# Mutations in a minibinder against a Harpellales YCII-related domain-containing protein

Target, a YCII-related domain-containing protein from Harpellales: MNTISLAFSSTRKLLQANNMNKYLIVVKDFADSECLSRRLSVRQRHMEGAKIIKQNQVLDIGGAILDESQDDKMSGSFLIVNADSVEDVRTLLKNDIYGQSRVWDVENAQITKIKVAPL

Starting binder: MDLEMLERIQRAARRYNHLKHQYQHGGSASASSVASALRPLKKVLKVGLRFFEREAKKLRERMKKNGDTSLSSSRLLTEYHLTVWPIKRFLRKN

Here is the predicted structure of the unmutated complex.
């Protein structure tokens, strides 16, 4: 981690608060025939962003939603994130390359506050 | 410029966190001294919020204009957004 990356992470830690909520996100991809192409073309950049938000404990887990009726075609994403509010979650989705590239239909994302069982 | 802004936030946050910790653990800090450290922290956080939102917007526009698909630019854009989040949270809660 270089000097500037360390400064970013240190700043976040100094502002860190307890009691973040957990949200389950289900966001569908847009339905147009070109959407899957857009998703694949930006996937590597999406994965780099996902690694950073996971390393900073914003993202717990994420993956693709598959459409069984279309031979398991990728049709959306699910995520579990730590955030203060639904508004913060929507901002995270909008800023993601999938949001910026019109892969995710962010306006219609399902964002639900959850509690993970302490197994 | 990023580093300078981050260091300004860090100094103010460390001062506030130190006084808050002393107050909570029966040290020499008073409630009024904690409040006096909170005000300048909120001020620098408001400046930082505008700064990092502007930097993120500029970077995104530059990436579009130049066709920049590099991983390093994508990482920096994410760093900006992840810095804005805790600032907004802090300002809402305090």
């Amino acid at each position: 981690m270089n000097t500037i990356s360390l400064a970013f992470s240190s700043t976040r830690k100094l502002l860190q608060a307890n009691n973040m909520n957990k949200y389950l996100i289900v966001v569908k991809d847009f339905a147009d025939s070109e959407c899957l192409s857009r998703r694949l073309s930006v996937r590597q950049r999406h994965m780099e962003g996902a690694k950073i938000i996971k390393q900073n404990q914003v993202l717990d887990i994420g993956g693709a939603i598959l459409d069984e009726s279309q031979d398991d075609k990728m049709s959306g994403s699910f995520l579990i994130v730590n955030a203060d509010s639904v508004e913060d979650v929507r901002t995270l989705l909008k800023n993601d390359i999938y949001g910026q590239s019109r892969v995710w239909d962010v306006e219609n994302a399902q964002i639900t506050k959850i509690k993970v069982a302490p197994l | 410029m990023d580093l300078e802004m981050l260091e300004r936030i860090q100094r103010a946050a460390r001062r506030y966190n130190h006084l808050k910790h002393q107050y909570q653990h029966g040290g020499s800090a008073s409630a009024s001294s904690v409040a006096s450290a909170l005000r300048p922290l909120k001020k620098v956080l408001k400046v930082g919020l505008r700064f990092f939102e502007r930097e993120a917007k500029k970077l995104r526009e530059r990436m579009k204009k130049n066709g920049d698909t590099s991983l390093s630019s994508s990482r920096l854009l994410t760093e900006y957004h992840l810095t804005v989040w805790p600032i907004k949270r802090f300002l809402r809660k305090n």

All structures and binding outcomes here were computed, not measured.

## Glutamate in place of Thr78

Glutamate in place of Thr78, in the binder's third helix, ranked lower than the starting design, which remained the current lead. Threonine had packed against the target's Gly49 and Ile52, whereas glutamate kept only Gly49. A charged side chain probably suited this nonpolar surface poorly.

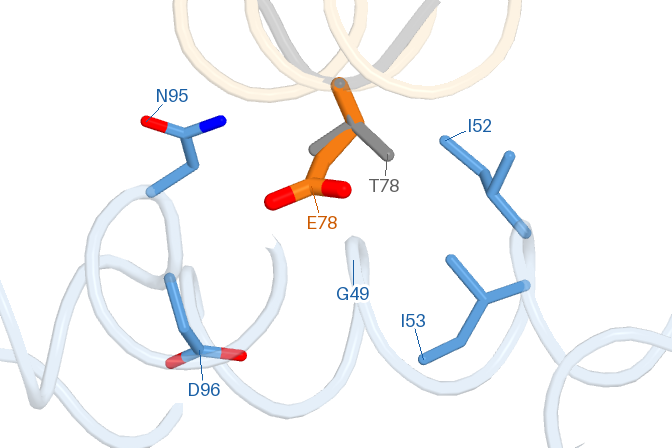
Position 78 near target Gly49 and Ile52, with the old threonine gray, the new glutamate orange and target residues blue. These views use one predicted model apiece and draw its polar contacts as dashes; the description keeps to bonds found in a majority of the models.

## Valine in place of Trp85, lysine in place of Phe90

With valine in place of Trp85 and lysine in place of Phe90, the design ranked far lower. Tryptophan had spanned the target's Val58, Ala83, Asp88 and Leu92, but valine reached only Asp88. Both residues at position 90 grazed target Leu15. Lost tryptophan packing was a plausible cause, although neither mutation was tested alone.

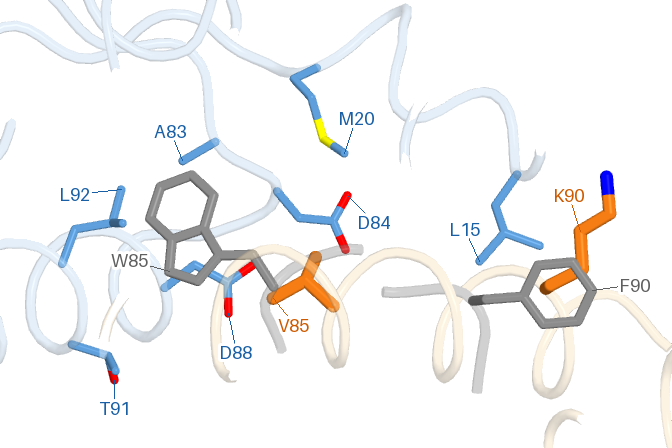
Valine at 85 and lysine at 90, with target Leu15, Ala83, Asp88 and Leu92.

## Glycine in place of Glu79, glutamine in place of Arg89

Glycine in place of Glu79, combined with glutamine in place of Arg89, ranked far lower, and no reliable binding arrangement was predicted. Glu79 had formed a salt bridge with target Arg12, and Arg89 with target Asp84. Neutral replacements cannot supply these charge pairs, and glycine may also have destabilized the third helix.

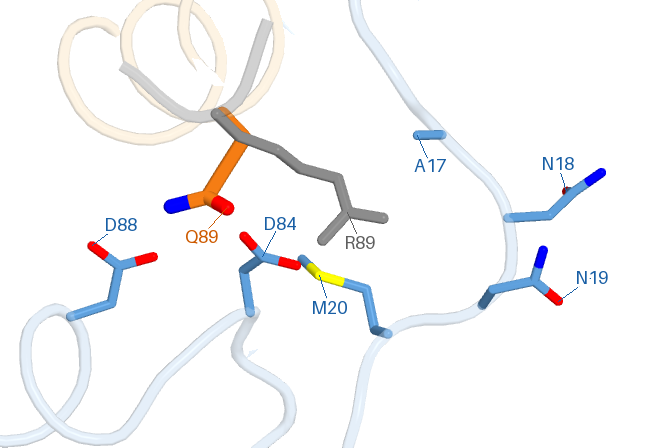
Glutamine at 89, laid onto the earlier design's pose, near target Ala17, Met20 and Asp84.

## Phenylalanine in place of Ser74, methionine in place of Lys93

The design ranked lower with phenylalanine in place of Ser74 and methionine in place of Lys93. The ring kept serine's contact with target Arg45 and added Gly49 and Ile97, while methionine gave up the salt bridge to target Asp84. That loss may have outweighed the added packing, but the effects were not separated.

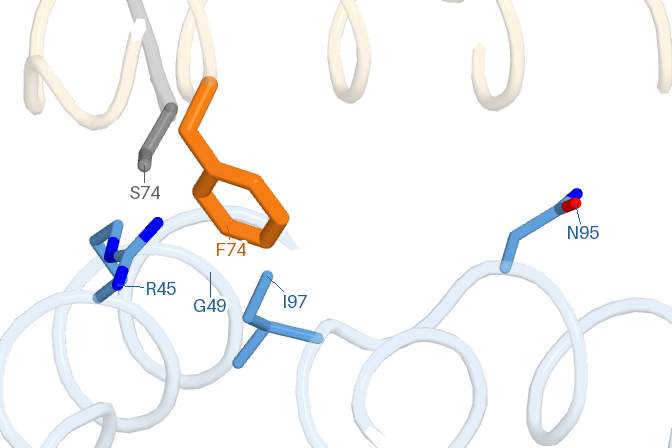
Phenylalanine at 74 with target Arg45, Gly49 and Ile97.

## Threonine in place of Asp68

Threonine in place of Asp68, in the loop before the binder's third helix, ranked lower. Both residues only brushed target Arg45, so local contacts did not explain the result. Elsewhere, hydrogen bonds shifted: binder His81 gained one to target Asn95, while binder Arg60 and Glu79 lost theirs to target Gln100 and Arg12.

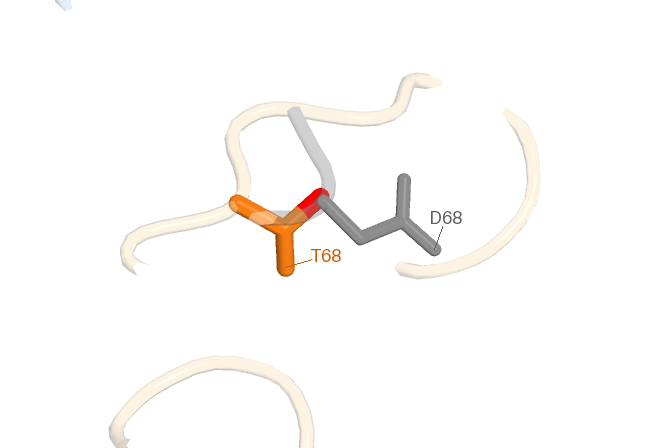
Threonine in place of Asp68, with no target residue close enough to draw.

## Glutamate in place of Leu82

Putting glutamate in place of Leu82 lowered the ranking. From the third helix, leucine had packed against the target's Arg12, Ile52, Ile53 and Asn56; glutamate retained only Ile53. The site appeared to prefer a hydrophobic side chain, despite the nearby arginine.

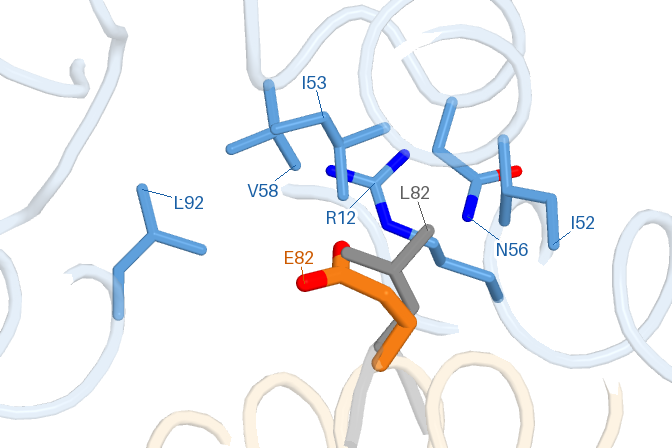
Glutamate at 82 with target Arg12, Ile52, Ile53 and Asn56.

## Phenylalanine in place of Leu3

Phenylalanine in place of Leu3, early in the binder's first helix, left the ranking about the same. The larger ring extended the contact with target Ile4 to Thr3 and Ala7, without evident benefit, and was not kept.

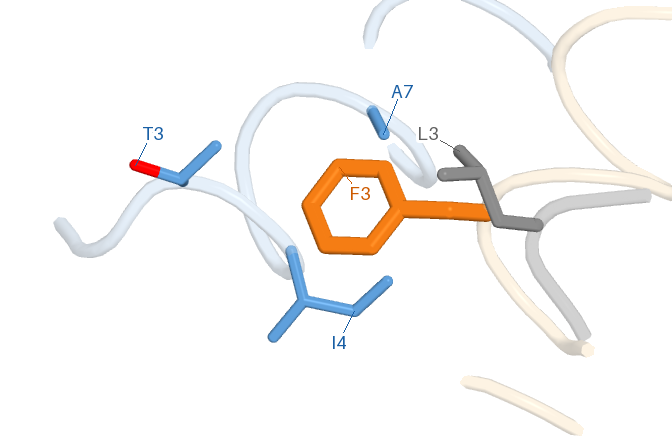
Phenylalanine at 3 with target Thr3, Ile4 and Ala7.

## Phenylalanine in place of Arg14, leucine in place of Phe90

The variant with phenylalanine in place of Arg14 and leucine in place of Phe90 ranked far lower and yielded no dependable model of the complex. Arg14, in the first helix, had rested on target Leu14, while Phe90 only skimmed target Leu15. These modest contacts did not account for so large a drop.

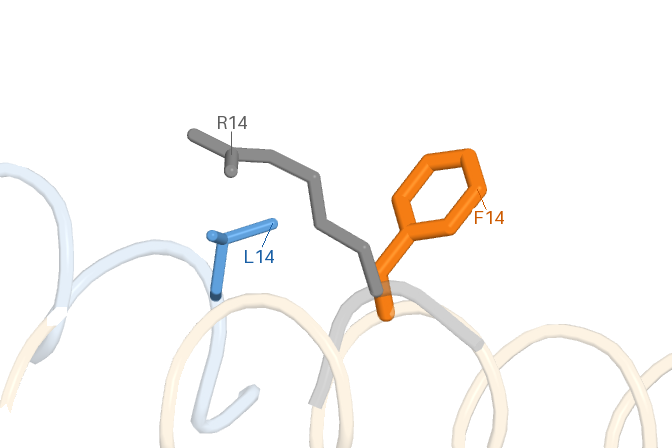
Phenylalanine at binder position 14 beside target Leu14.

## Lysine in place of Arg60, arginine in place of Lys93

Lysine in place of Arg60, together with arginine in place of Lys93, ranked higher and became the current lead. In the second helix, Lys60 preserved the hydrogen bond to target Gln100. Arg93 kept the salt bridge to target Asp84 and added a hydrogen bond to the backbone of target Asn18. Arginine's broader hydrogen-bonding group may have helped, though the gain belonged to the pair.

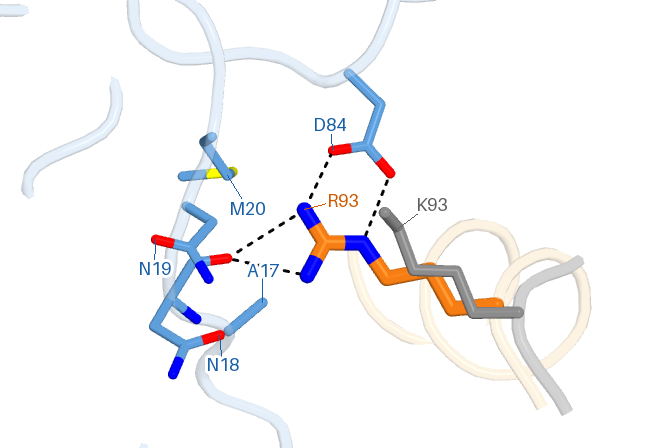
Arginine at 93 with target Asn18 and Asp84.

## Phenylalanine in place of Pro86

With phenylalanine in place of Pro86, the design ranked far higher and took over as the current lead. Proline had made only glancing contact with the target's Arg12 and Leu15, whereas the ring packed against Arg12 and Val58. Neighboring binder Trp85 also gained contact with target Thr91. The mutation probably filled spare room, and removing proline may have steadied the third helix.

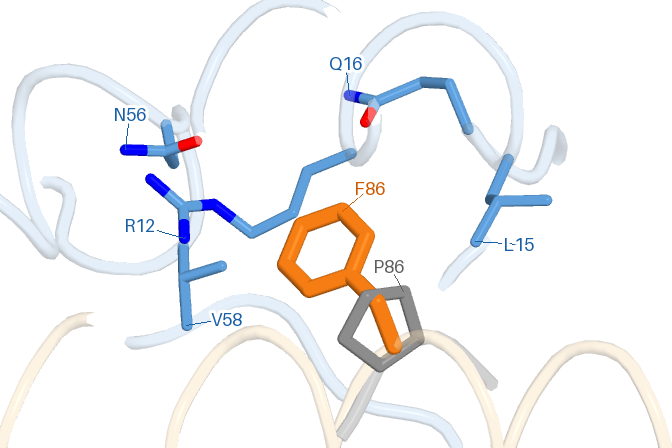
Phenylalanine at 86 with target Arg12, Leu15 and Val58.

## Proline in place of Arg89, histidine in place of Arg92

Proline in place of Arg89 and histidine in place of Arg92 together ranked far lower than the current lead. Arg89 had lain against the target's Ala17, Met20 and Asp84; proline kept only Asp84. Histidine lost the salt bridge to target Asp88. Proline may also have distorted the helix.

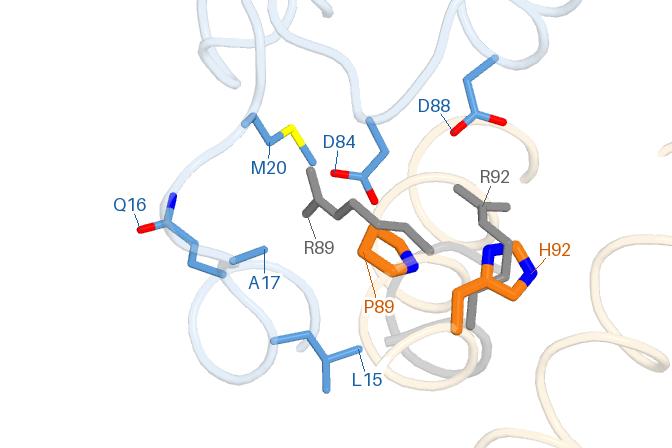
Proline at 89 and histidine at 92, with target Ala17, Met20, Asp84 and Asp88.

## Threonine in place of Ser74

The ranking was essentially unchanged with threonine in place of Ser74. Both small hydroxyl-bearing residues packed against target Arg45, and the extra methyl group found no new partner. Serine was retained.

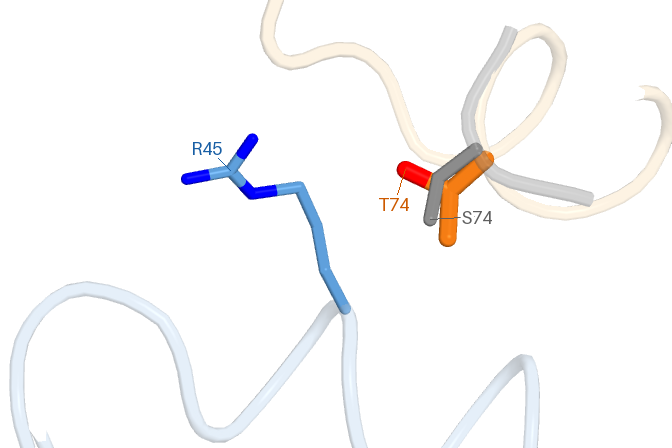
Threonine at 74 beside target Arg45.

## Serine in place of Leu45, tryptophan in place of Phe52

Serine in place of Leu45 and tryptophan in place of Phe52, both in the binder's second helix, ranked level with the current lead and were not adopted. Serine largely gave up the contact with target Leu15, though binder Ile9 now reached it, perhaps compensating. Tryptophan preserved aromatic packing against target Phe8.

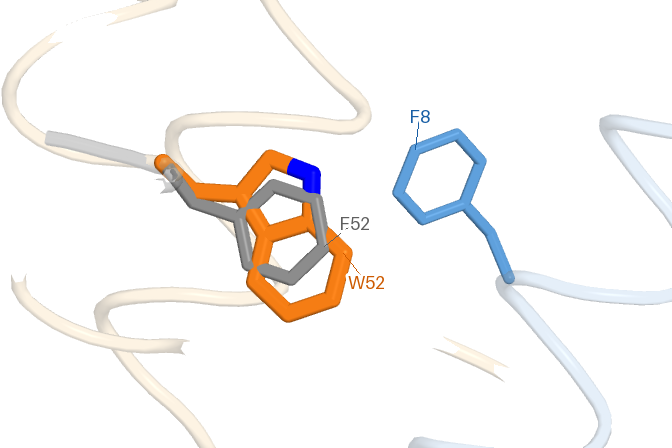
Tryptophan at 52 beside target Phe8.

## Aspartate in place of Asn17

Aspartate in place of Asn17, in the first helix, made no appreciable difference to the ranking. Lacking asparagine's amide, it lost the hydrogen bond to the backbone of target Leu14, which therefore seemed dispensable. The current lead stood.

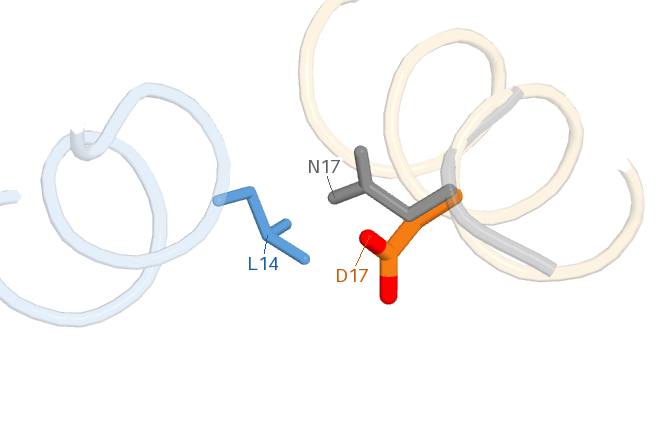
Aspartate at 17 near target Leu14.

## Aspartate in place of Thr69, arginine in place of Lys88

A design with aspartate in place of Thr69 and arginine in place of Lys88 ranked about the same and was set aside. In the binder's loop, aspartate loosened the contact with target Arg45 and formed no salt bridge. Neither residue at position 88 consistently met the target.

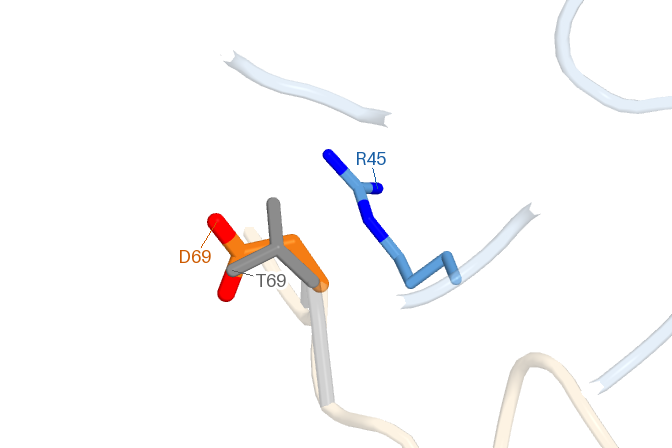
Aspartate at 69 near target Arg45.

## Aspartate in place of Leu76

Aspartate in place of Leu76, in the third helix, ranked on a par with the current lead and was not kept. Contact with target Phe8 disappeared, but binder Phe52, Glu79 and Tyr80 also covered that ring, which may explain the tolerance.

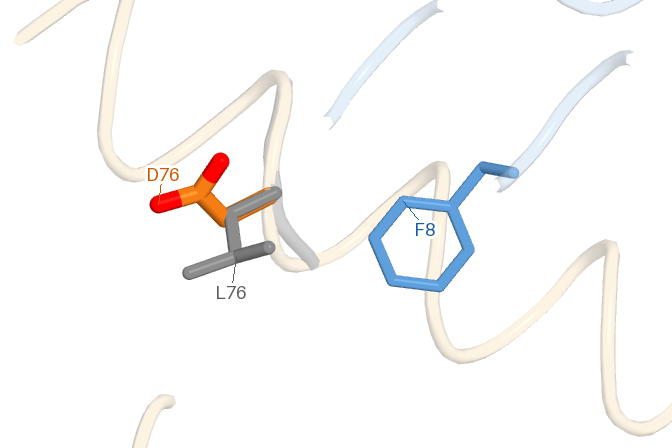
Aspartate at 76 near target Phe8.

## Leucine in place of Arg92

Leucine in place of Arg92 left the ranking much as it was, and arginine stayed. The salt bridge to target Asp88 was lost with nothing replacing it. This suggested that proline at 89 drove the earlier drop, although histidine at 92 was never tested alone.

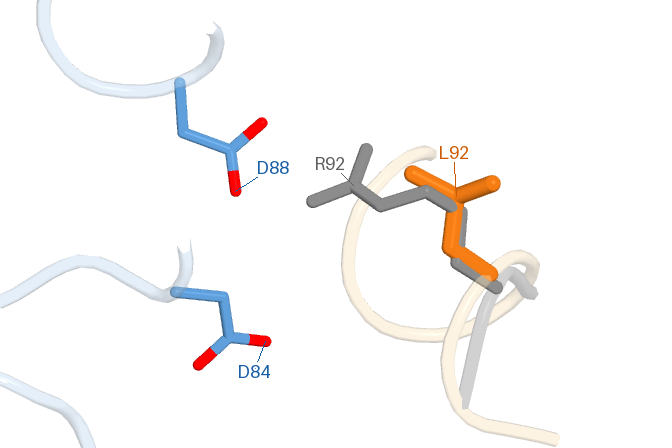
Leucine at 92 near target Asp84 and Asp88.

## The final design

The best design carried Lys60, Phe86 and Arg93. It ranked far higher than the start, and its interface was predicted with confidence.

Final binder: MDLEMLERIQRAARRYNHLKHQYQHGGSASASSVASALRPLKKVLKVGLRFFEREAKKLKERMKKNGDTSLSSSRLLTEYHLTVWFIKRFLRRN

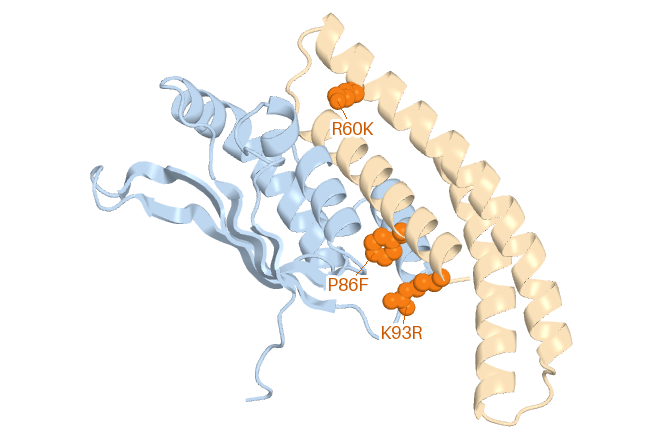
The final complex, with the target pale blue, the binder pale orange and side chains that differ from the start as orange spheres.

## What the predictions favor

The predictions favored an interface carried mainly by the binder's third helix: phenylalanine at 86 against target Arg12 and Val58, leucine at 82 against Ile53, and uncharged threonine at 78 against Gly49 and Ile52. Paired mutations, less decisively, supported bulky tryptophan at 85, glutamate at 79 opposite target Arg12, and arginines at 89 and 93 near target Asp84.

They argued against glutamate at 78 or 82, threonine at 68, and proline at 86 or, probably, 89. Binder Arg14 and Phe90 seemed safest left alone. Binder positions 3, 17, 76 and 92 each tolerated the replacement tested singly, so gaining or losing a contact did not by itself change predicted binding.